# Fitting an antibody to a helix-turn-helix regulator

How can an antibody grip a surface where exposed hydrocarbon lies among charged side chains? It must cover the greasy parts without cutting charges off from water or a partner. That is the problem posed by this site on a helix-turn-helix transcriptional regulator from Hungatella. All structures and outcomes here are computed predictions, not assay results.

Target sequence: MPGMGEIIKRLRIENDMTLEELGDKVGVGKSTVRKWENGIIANMKRDKIAKVASVFGVSPSYLMGWDNDEKQEDIEAAASALDLVYNDKNIQLITEKCSQLKNEASIKRLLRYIDLLIEEENEP

Starting antibody Fv: VH: QVQLQQSGAELVKPGASVKLSCKASGYTFSLYGMQWVKQRPGQGLEWIGEIDPFFDYINYNQKFKGKATLTVDTSSSTAYMQLSSLTSEDSAVYYCANKRGSYIYWGQGTTLTVSS VL: DVVMTQTPLSLPVSLGDQASISCRSSQSVLYPDGSYALHWYLQKPGQSPKLLIYKASNRASGVPDRFSGSGSGTDFTLKISRVEAEDLGVYFCSQDLRFPYTFGGGTKLEIK

In silico complex, binder last:
Amino acid sequence: MPGMGEIIKRLRIENDMTLEELGDKVGVGKSTVRKWENGIIANMKRDKIAKVASVFGVSPSYLMGWDNDEKQEDIEAAASALDLVYNDKNIQLITEKCSQLKNEASIKRLLRYIDLLIEEENEP
Amino acid sequence: QVQLQQSGAELVKPGASVKLSCKASGYTFSLYGMQWVKQRPGQGLEWIGEIDPFFDYINYNQKFKGKATLTVDTSSSTAYMQLSSLTSEDSAVYYCANKRGSYIYWGQGTTLTVSS
Amino acid sequence: DVVMTQTPLSLPVSLGDQASISCRSSQSVLYPDGSYALHWYLQKPGQSPKLLIYKASNRASGVPDRFSGSGSGTDFTLKISRVEAEDLGVYFCSQDLRFPYTFGGGTKLEIK
């Protein structure tokens, strides 16, 4: 089963589309599309997945490979975990804990760790 | 164990609107799309569109844009389809359907009759 | 749109006969994993469609082994090796690769 990046590249090439053209259609730069196609997709957000799917006239589930019977339980577990992260009281808790930090050095360390997590989600 | 329970038959006048419902059970509603399909006697099956609460995504068959409006209420695990400006051409059986993997599960259908 | 052309429209048979139904797509319905987004349904009178065959050749749960699907590219076939009374109804093929999803026109399997 090819990964989402390989599927995106195949669809783009089948439609005679450059990296820049796909990027323009989904609101990102060509370097971001290149990263997606090279498998740097761990943090690709749902709205971008849906926009790419719309460009090519396929379902978001097709891009995710969620039509696979043999792995349906694993797919449900992964999707449930993603949903919990995005609909979560944890952001509320993080905000509460961050409000207790007073030291500028501690705040800078936190911001650095947040940047690293964002890079992991967005695949630098 | 997936069950899709659709609302009952409707008899409506031309020009009106109707809202059909599809209540789901046996799976996590918020993770999967719900499709709607129209069936007129002798004309086969027509895909109306799909609403996907996980991707926040709606896709309509171009033929049904302006006719059908798809919504969901995830708290009640219910999908809705509103049909507007009804004509006799809208008289049909309407199904909701849910794809989970390669399996597609269908509701029992709702018969809509548009009559003067 | 991917057009699904189904033949024949009506298929009269005697019980025990073999039946064969054809479905042709106007363009490829190949999934990235090499399987086909081509499915077969049976709709009995007064009922919703029921899945028989998915991904061209796989029998759905509970479907008897007298049903088989085959094909590749754009040409697909459903066969029933020995027709029984419970098999009567309308058969549809469908594709779910590209929007809009589309269905064949149906084949009514009926007694001669």

Numbering is sequential along each chain. Antibody residues are labelled heavy-chain or light-chain, and all others belong to the target. Each candidate is compared with the working design, the best so far, which is initially the starting antibody.

## 1. Heavy-chain R100K

The predicted effect of heavy-chain R100K is neutral. Lysine preserves arginine's positive charge and its salt bridge to Glu76, although the bridge from heavy-chain Lys99 to Asp67 disappears. The mutation is not kept.

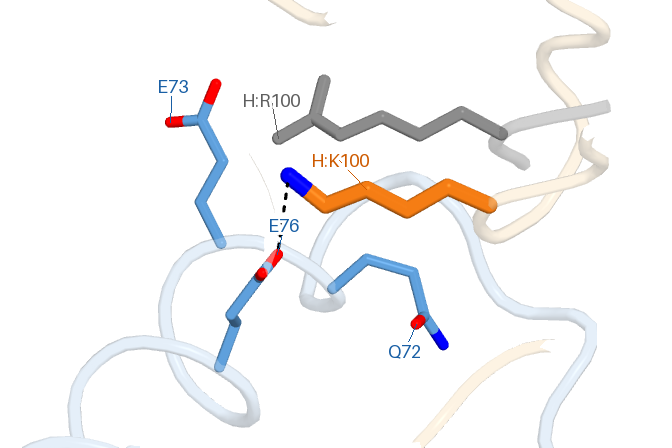
Heavy-chain R100K near Gln72 and Glu76, with the old side chain gray, the new one orange and target residues blue. Here and below, any dashes link polar atoms that lie close in one sampled model; the discussion ignores those that don't recur across predictions.

## 2. Heavy-chain F55D

Heavy-chain F55D has a strongly negative predicted effect. The original ring, in CDR-H2, rests against Arg46, Ile49, Pro60 and Trp66. Aspartate leaves no reliable model of the complex, probably because a short, charged side chain cannot cover this largely nonpolar patch. Phenylalanine stays.

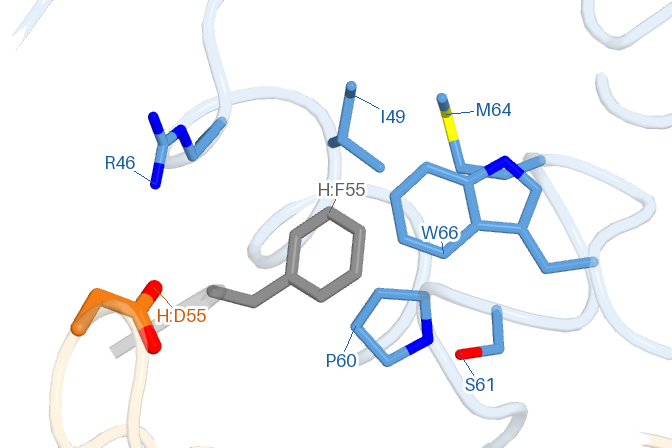
Heavy-chain F55D, overlaid on the earlier pose, near Arg46, Ile49, Pro60 and Trp66.

## 3. Heavy-chain F55Y and G101N, light-chain P32R

Together, heavy-chain F55Y and G101N and light-chain P32R are strongly negative in the prediction. The antibody's placement becomes uncertain. Besides altering the CDR-H2 ring, they replace a glycine whose backbone hydrogen-bonds to Gln72 and a proline lying against Pro2, Ile7 and Tyr62. No single mutation can be blamed, and all are dropped.

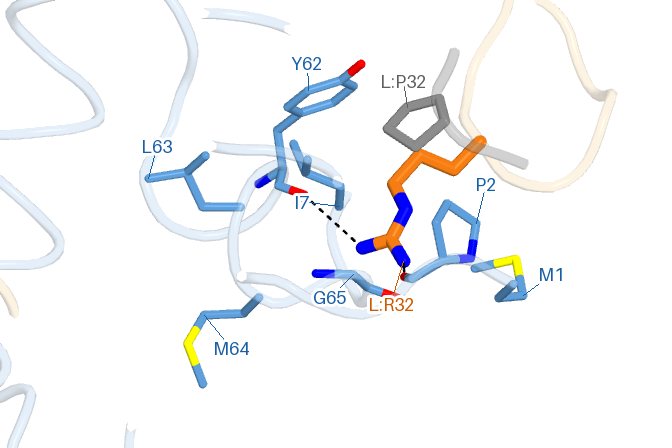
Light-chain P32R near Pro2, Ile7 and Tyr62.

## 4. Light-chain Y101K

Light-chain Y101K comes out neutral in the prediction. This CDR-L3 tyrosine only grazes Ser59, and lysine finds no lasting partner, suggesting a peripheral position. The working design stands.

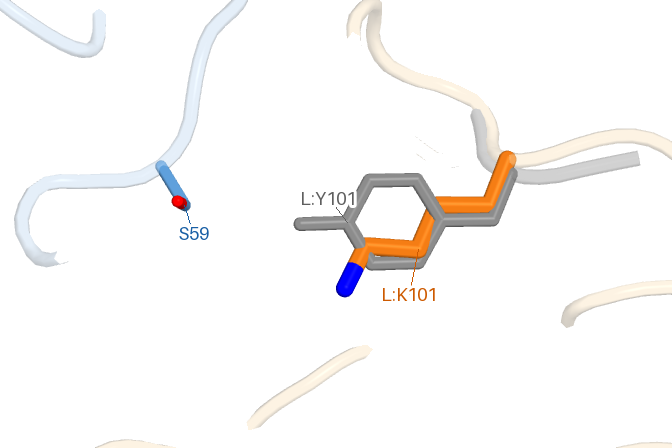
Light-chain Y101K near Ser59.

## 5. Heavy-chain F55R

For heavy-chain F55R, the predicted effect is strongly negative, and the mutation is discarded. No dependable pose emerges. Arginine would bring a positive charge close to Arg46, but since aspartate also fares badly, losing the hydrophobic ring is the likelier common cause.

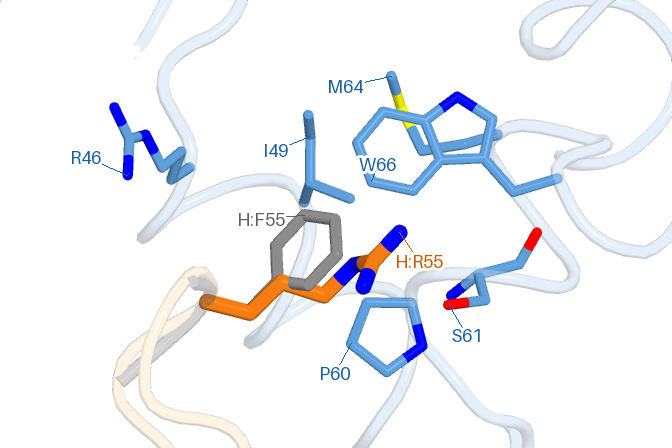
Heavy-chain F55R, overlaid on the earlier pose, near Arg46, Ile49 and Trp66.

## 6. Heavy-chain Y103R

Heavy-chain Y103R has a neutral predicted effect. Both side chains merely brush Asp69 from CDR-H3, so the added charge yields no salt bridge despite the nearby acid. Tyrosine is retained.

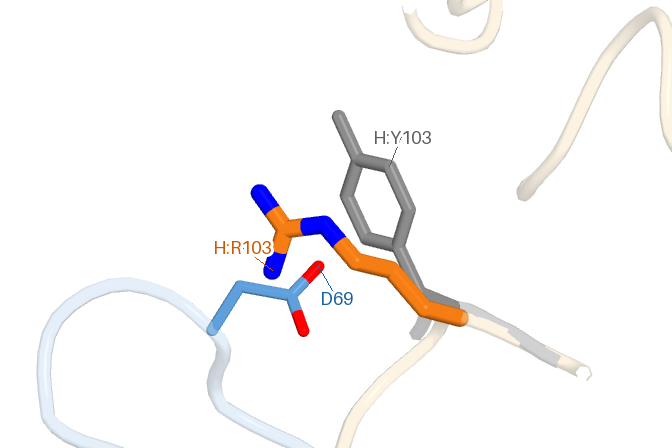
Heavy-chain Y103R near Asp69.

## 7. Heavy-chain Y32N and F55E, light-chain F99L

Combining heavy-chain Y32N and F55E with light-chain F99L gives a strongly negative predicted effect. The complex can no longer be modelled with confidence. The replaced rings respectively hydrogen-bond to Gln72 and Glu76, cover the Trp66 patch, and lie along Gly57, Val58 and Ser59. Any of these losses could matter, and the set is rejected.

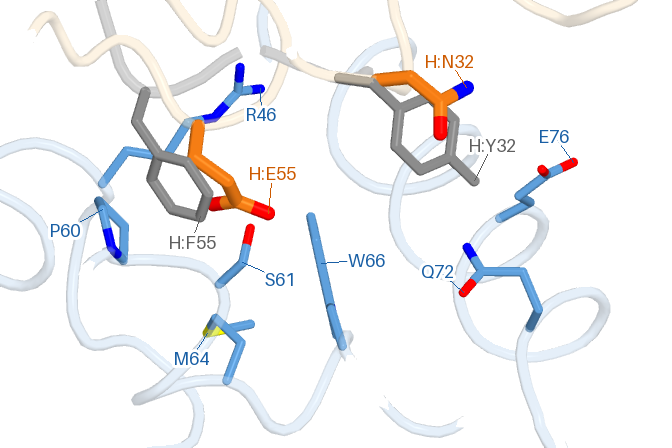
Heavy-chain F55E and Y32N, overlaid on the earlier pose, near Arg46, Trp66, Gln72 and Glu76.

## 8. Light-chain P32G, D33A and R98E

With light-chain P32G, D33A and R98E, the predicted effect is strongly negative. The first two trim side chains that meet Met1, Pro2, Ile7 and Tyr62, while the third reverses a charge paired with Glu14. Lost packing and repulsion are both plausible, but the pose is too uncertain to tell. None is kept.

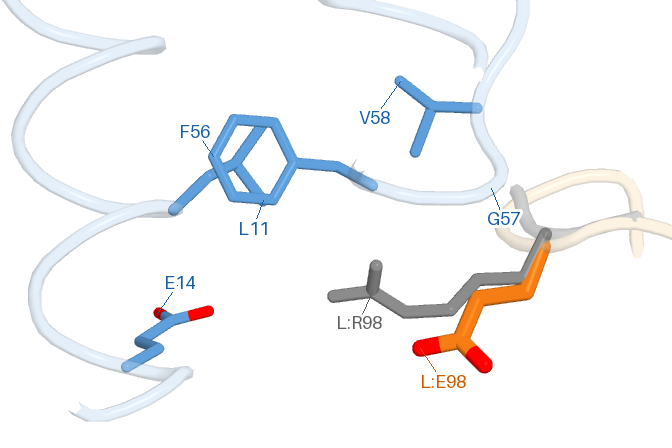
Light-chain R98E, overlaid on the earlier pose, near Glu14 and Phe56.

## 9. Heavy-chain G101H

The prediction for heavy-chain G101H is neutral. Glycine's backbone hydrogen bond to Gln72 gives way to histidine bonding with the Glu70 backbone and leaning on Lys71. Meanwhile, heavy-chain Arg100 loses its bridge to Glu76. Gains and losses appear to cancel, and glycine stays.

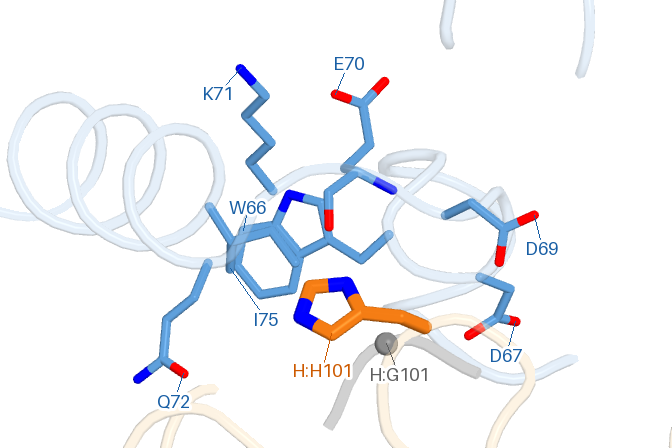
Heavy-chain G101H near Glu70, Lys71 and Gln72.

## 10. Heavy-chain F55L

Heavy-chain F55L has a negative predicted effect, though milder than the charged replacements. Leucine also gives no trustworthy pose. Hydrophobicity seems to help, but the patch around Ile49 and Trp66 may need a broad, flat ring. The working design is unchanged.

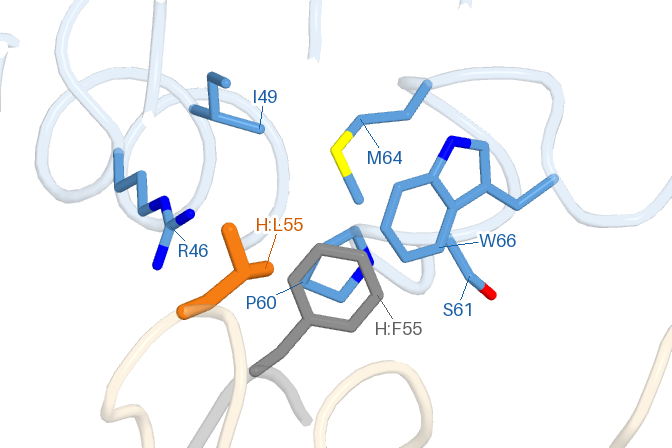
Heavy-chain F55L near Ile49, Pro60 and Trp66.

## 11. Heavy-chain F54E

The predicted effect is negative for heavy-chain F54E. This CDR-H2 phenylalanine sits against Arg46, Trp66 and Ala79, and its backbone hydrogen-bonds to Arg46. Glutamate could in principle pair with that arginine, yet the placement becomes unreliable, suggesting that nonpolar coverage matters more. The ring stays.

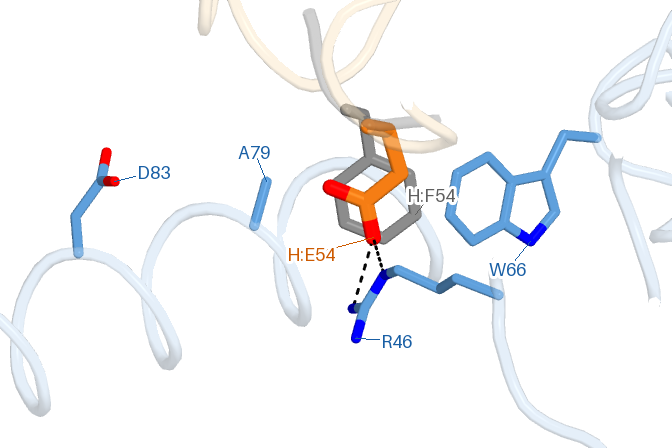
Heavy-chain F54E near Arg46, Trp66 and Ala79.

## 12. Heavy-chain G101D

Heavy-chain G101D is predicted to be neutral and is set aside. Aspartate gives up the backbone bond to Gln72 and only skims its neighbors, including Asp67, Asp69 and Glu70. Heavy-chain Thr28 gains hydrogen bonds to Gln72 and Glu76. Given the histidine result, this position appears tolerant.

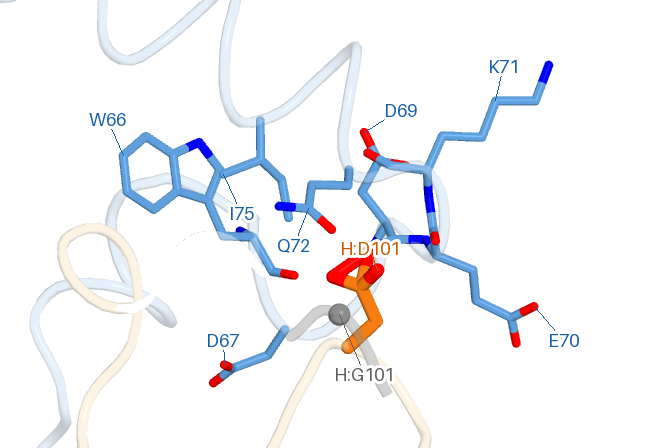
Heavy-chain G101D near Asp67, Asp69, Glu70 and Gln72.

## 13. Heavy-chain F55P, K99R and G101M

Heavy-chain F55P, K99R and G101M together have a strongly negative predicted effect. No credible pose remains. Proline removes the ring on Trp66, arginine replaces the lysine paired with Asp67, and methionine adds bulk near Gln72. Earlier candidates make the ring a suspect, without isolating it here. All are discarded.

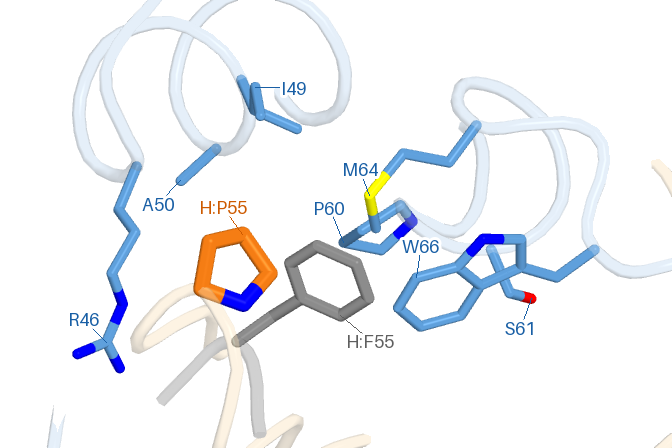
Heavy-chain F55P near Ile49, Pro60 and Trp66.

## 14. Light-chain P32F

The predicted effect of light-chain P32F is positive. Phenylalanine keeps this CDR-L1 proline's contacts with Pro2, Ile7 and Tyr62 and extends to Arg10 and Leu11. The wider nonpolar coverage probably outweighs hydrogen bonds lost elsewhere, to Gln72 and the Asp67 backbone. This becomes the working design.

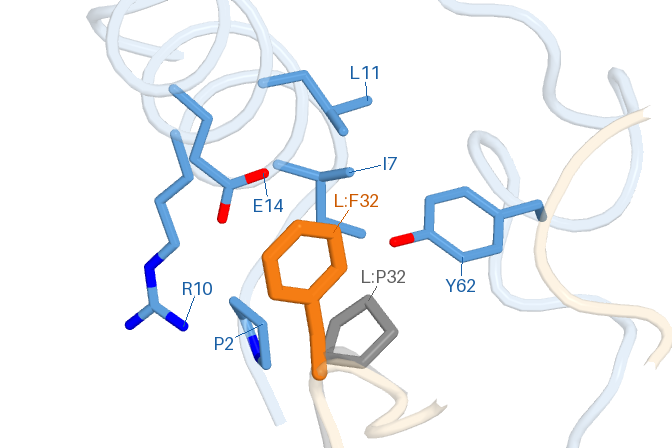
Light-chain P32F near Ile7, Arg10, Leu11 and Tyr62.

## 15. Heavy-chain Y57F

Heavy-chain Y57F has a positive predicted effect. Tyrosine lies on Ala50 and Pro60 from CDR-H2, and phenylalanine additionally reaches Ala53 and Ser54. Shedding a hydroxyl that has no hydrogen bond to the target may let the ring settle closer to the helix. The mutation is carried forward.

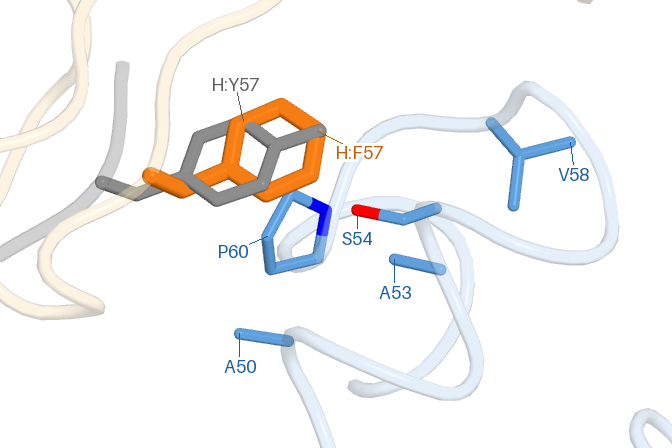
Heavy-chain Y57F near Ala50, Ala53, Ser54 and Pro60.

## 16. Heavy-chain L31I and R100L, light-chain Y31P

For heavy-chain L31I and R100L with light-chain Y31P, the predicted effect is positive. Isoleucine keeps Ala79 and adds Glu76. The new leucine still rests on Gln72 but forfeits arginine's bridge to Glu76, which gains a hydrogen bond from heavy-chain Thr28. Proline stays against Tyr62, losing tyrosine's bond to that backbone and its contact with Met1.

These contacts do not clearly explain the gain, and no mutation can take individual credit. All three enter the working design.

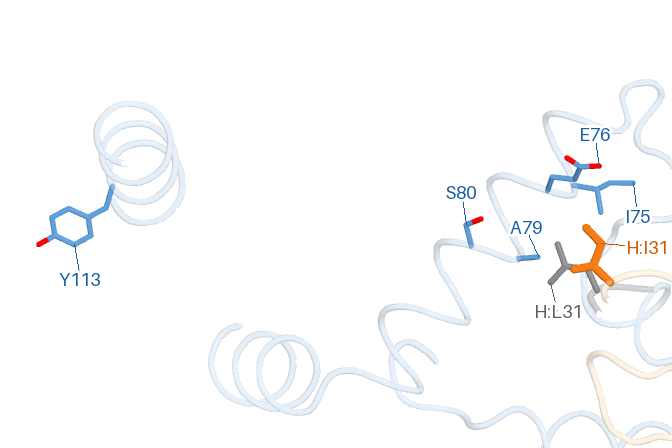
Heavy-chain L31I near Ile75, Glu76 and Ala79.

## 17. Light-chain D33Y

Light-chain D33Y is neutral in the prediction. Tyrosine retains contact with Pro2, Ile7 and Tyr62, spreads onto Met1, Gly65 and Asn68, and bonds to the Tyr62 backbone. However, aspartate's hydrogen bonds to Asn68 vanish, as does the bridge from heavy-chain Lys99 to Asp67. The trade seems even, so aspartate stays.

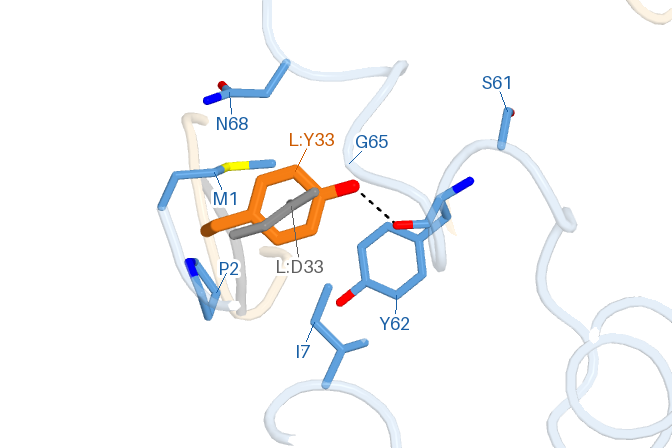
Light-chain D33Y near Pro2, Ile7, Tyr62 and Asn68.

## What this target wants

Candidate 16 is the best overall, carrying heavy-chain L31I, Y57F and R100L and light-chain Y31P and P32F. It is predicted to be far better than the start, with a confidently modelled interface.

Final sequence: VH: QVQLQQSGAELVKPGASVKLSCKASGYTFSIYGMQWVKQRPGQGLEWIGEIDPFFDFINYNQKFKGKATLTVDTSSSTAYMQLSSLTSEDSAVYYCANKLGSYIYWGQGTTLTVSS VL: DVVMTQTPLSLPVSLGDQASISCRSSQSVLPFDGSYALHWYLQKPGQSPKLLIYKASNRASGVPDRFSGSGSGTDFTLKISRVEAEDLGVYFCSQDLRFPYTFGGGTKLEIK

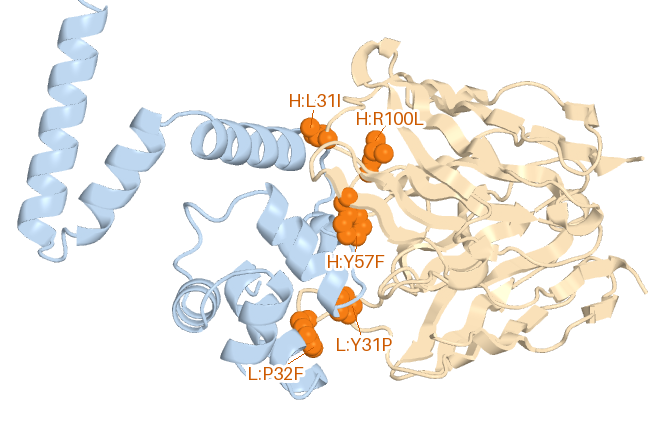
The final complex, with the target pale blue, the antibody pale orange and mutated side chains as orange spheres.

The predictions favor phenylalanine on the target's nonpolar patches. Heavy-chain Phe54 and Phe55 cover the area around Arg46 and Trp66, heavy-chain Phe57 lies over Ala50 and Ala53, and light-chain Phe32 reaches Ile7 and Leu11. Light-chain Phe99 also follows Gly57 through Ser59, though it is never varied alone.

Around these rings, the final model pairs light-chain Arg98 with Glu14 and heavy-chain Lys99 with Asp67, while light-chain Asp33 hydrogen-bonds to Asn68. Not every salt bridge looks essential, since the design advances without heavy-chain Arg100.

The predictions disfavor charge at heavy-chain positions 54 and 55, and even leucine at 55. They show no reward for the charges tried at light-chain position 101 or heavy-chain positions 101 and 103. Above all, they favor preserving the CDR-H2 rings and extending hydrophobic contact where nonpolar surface remains within reach.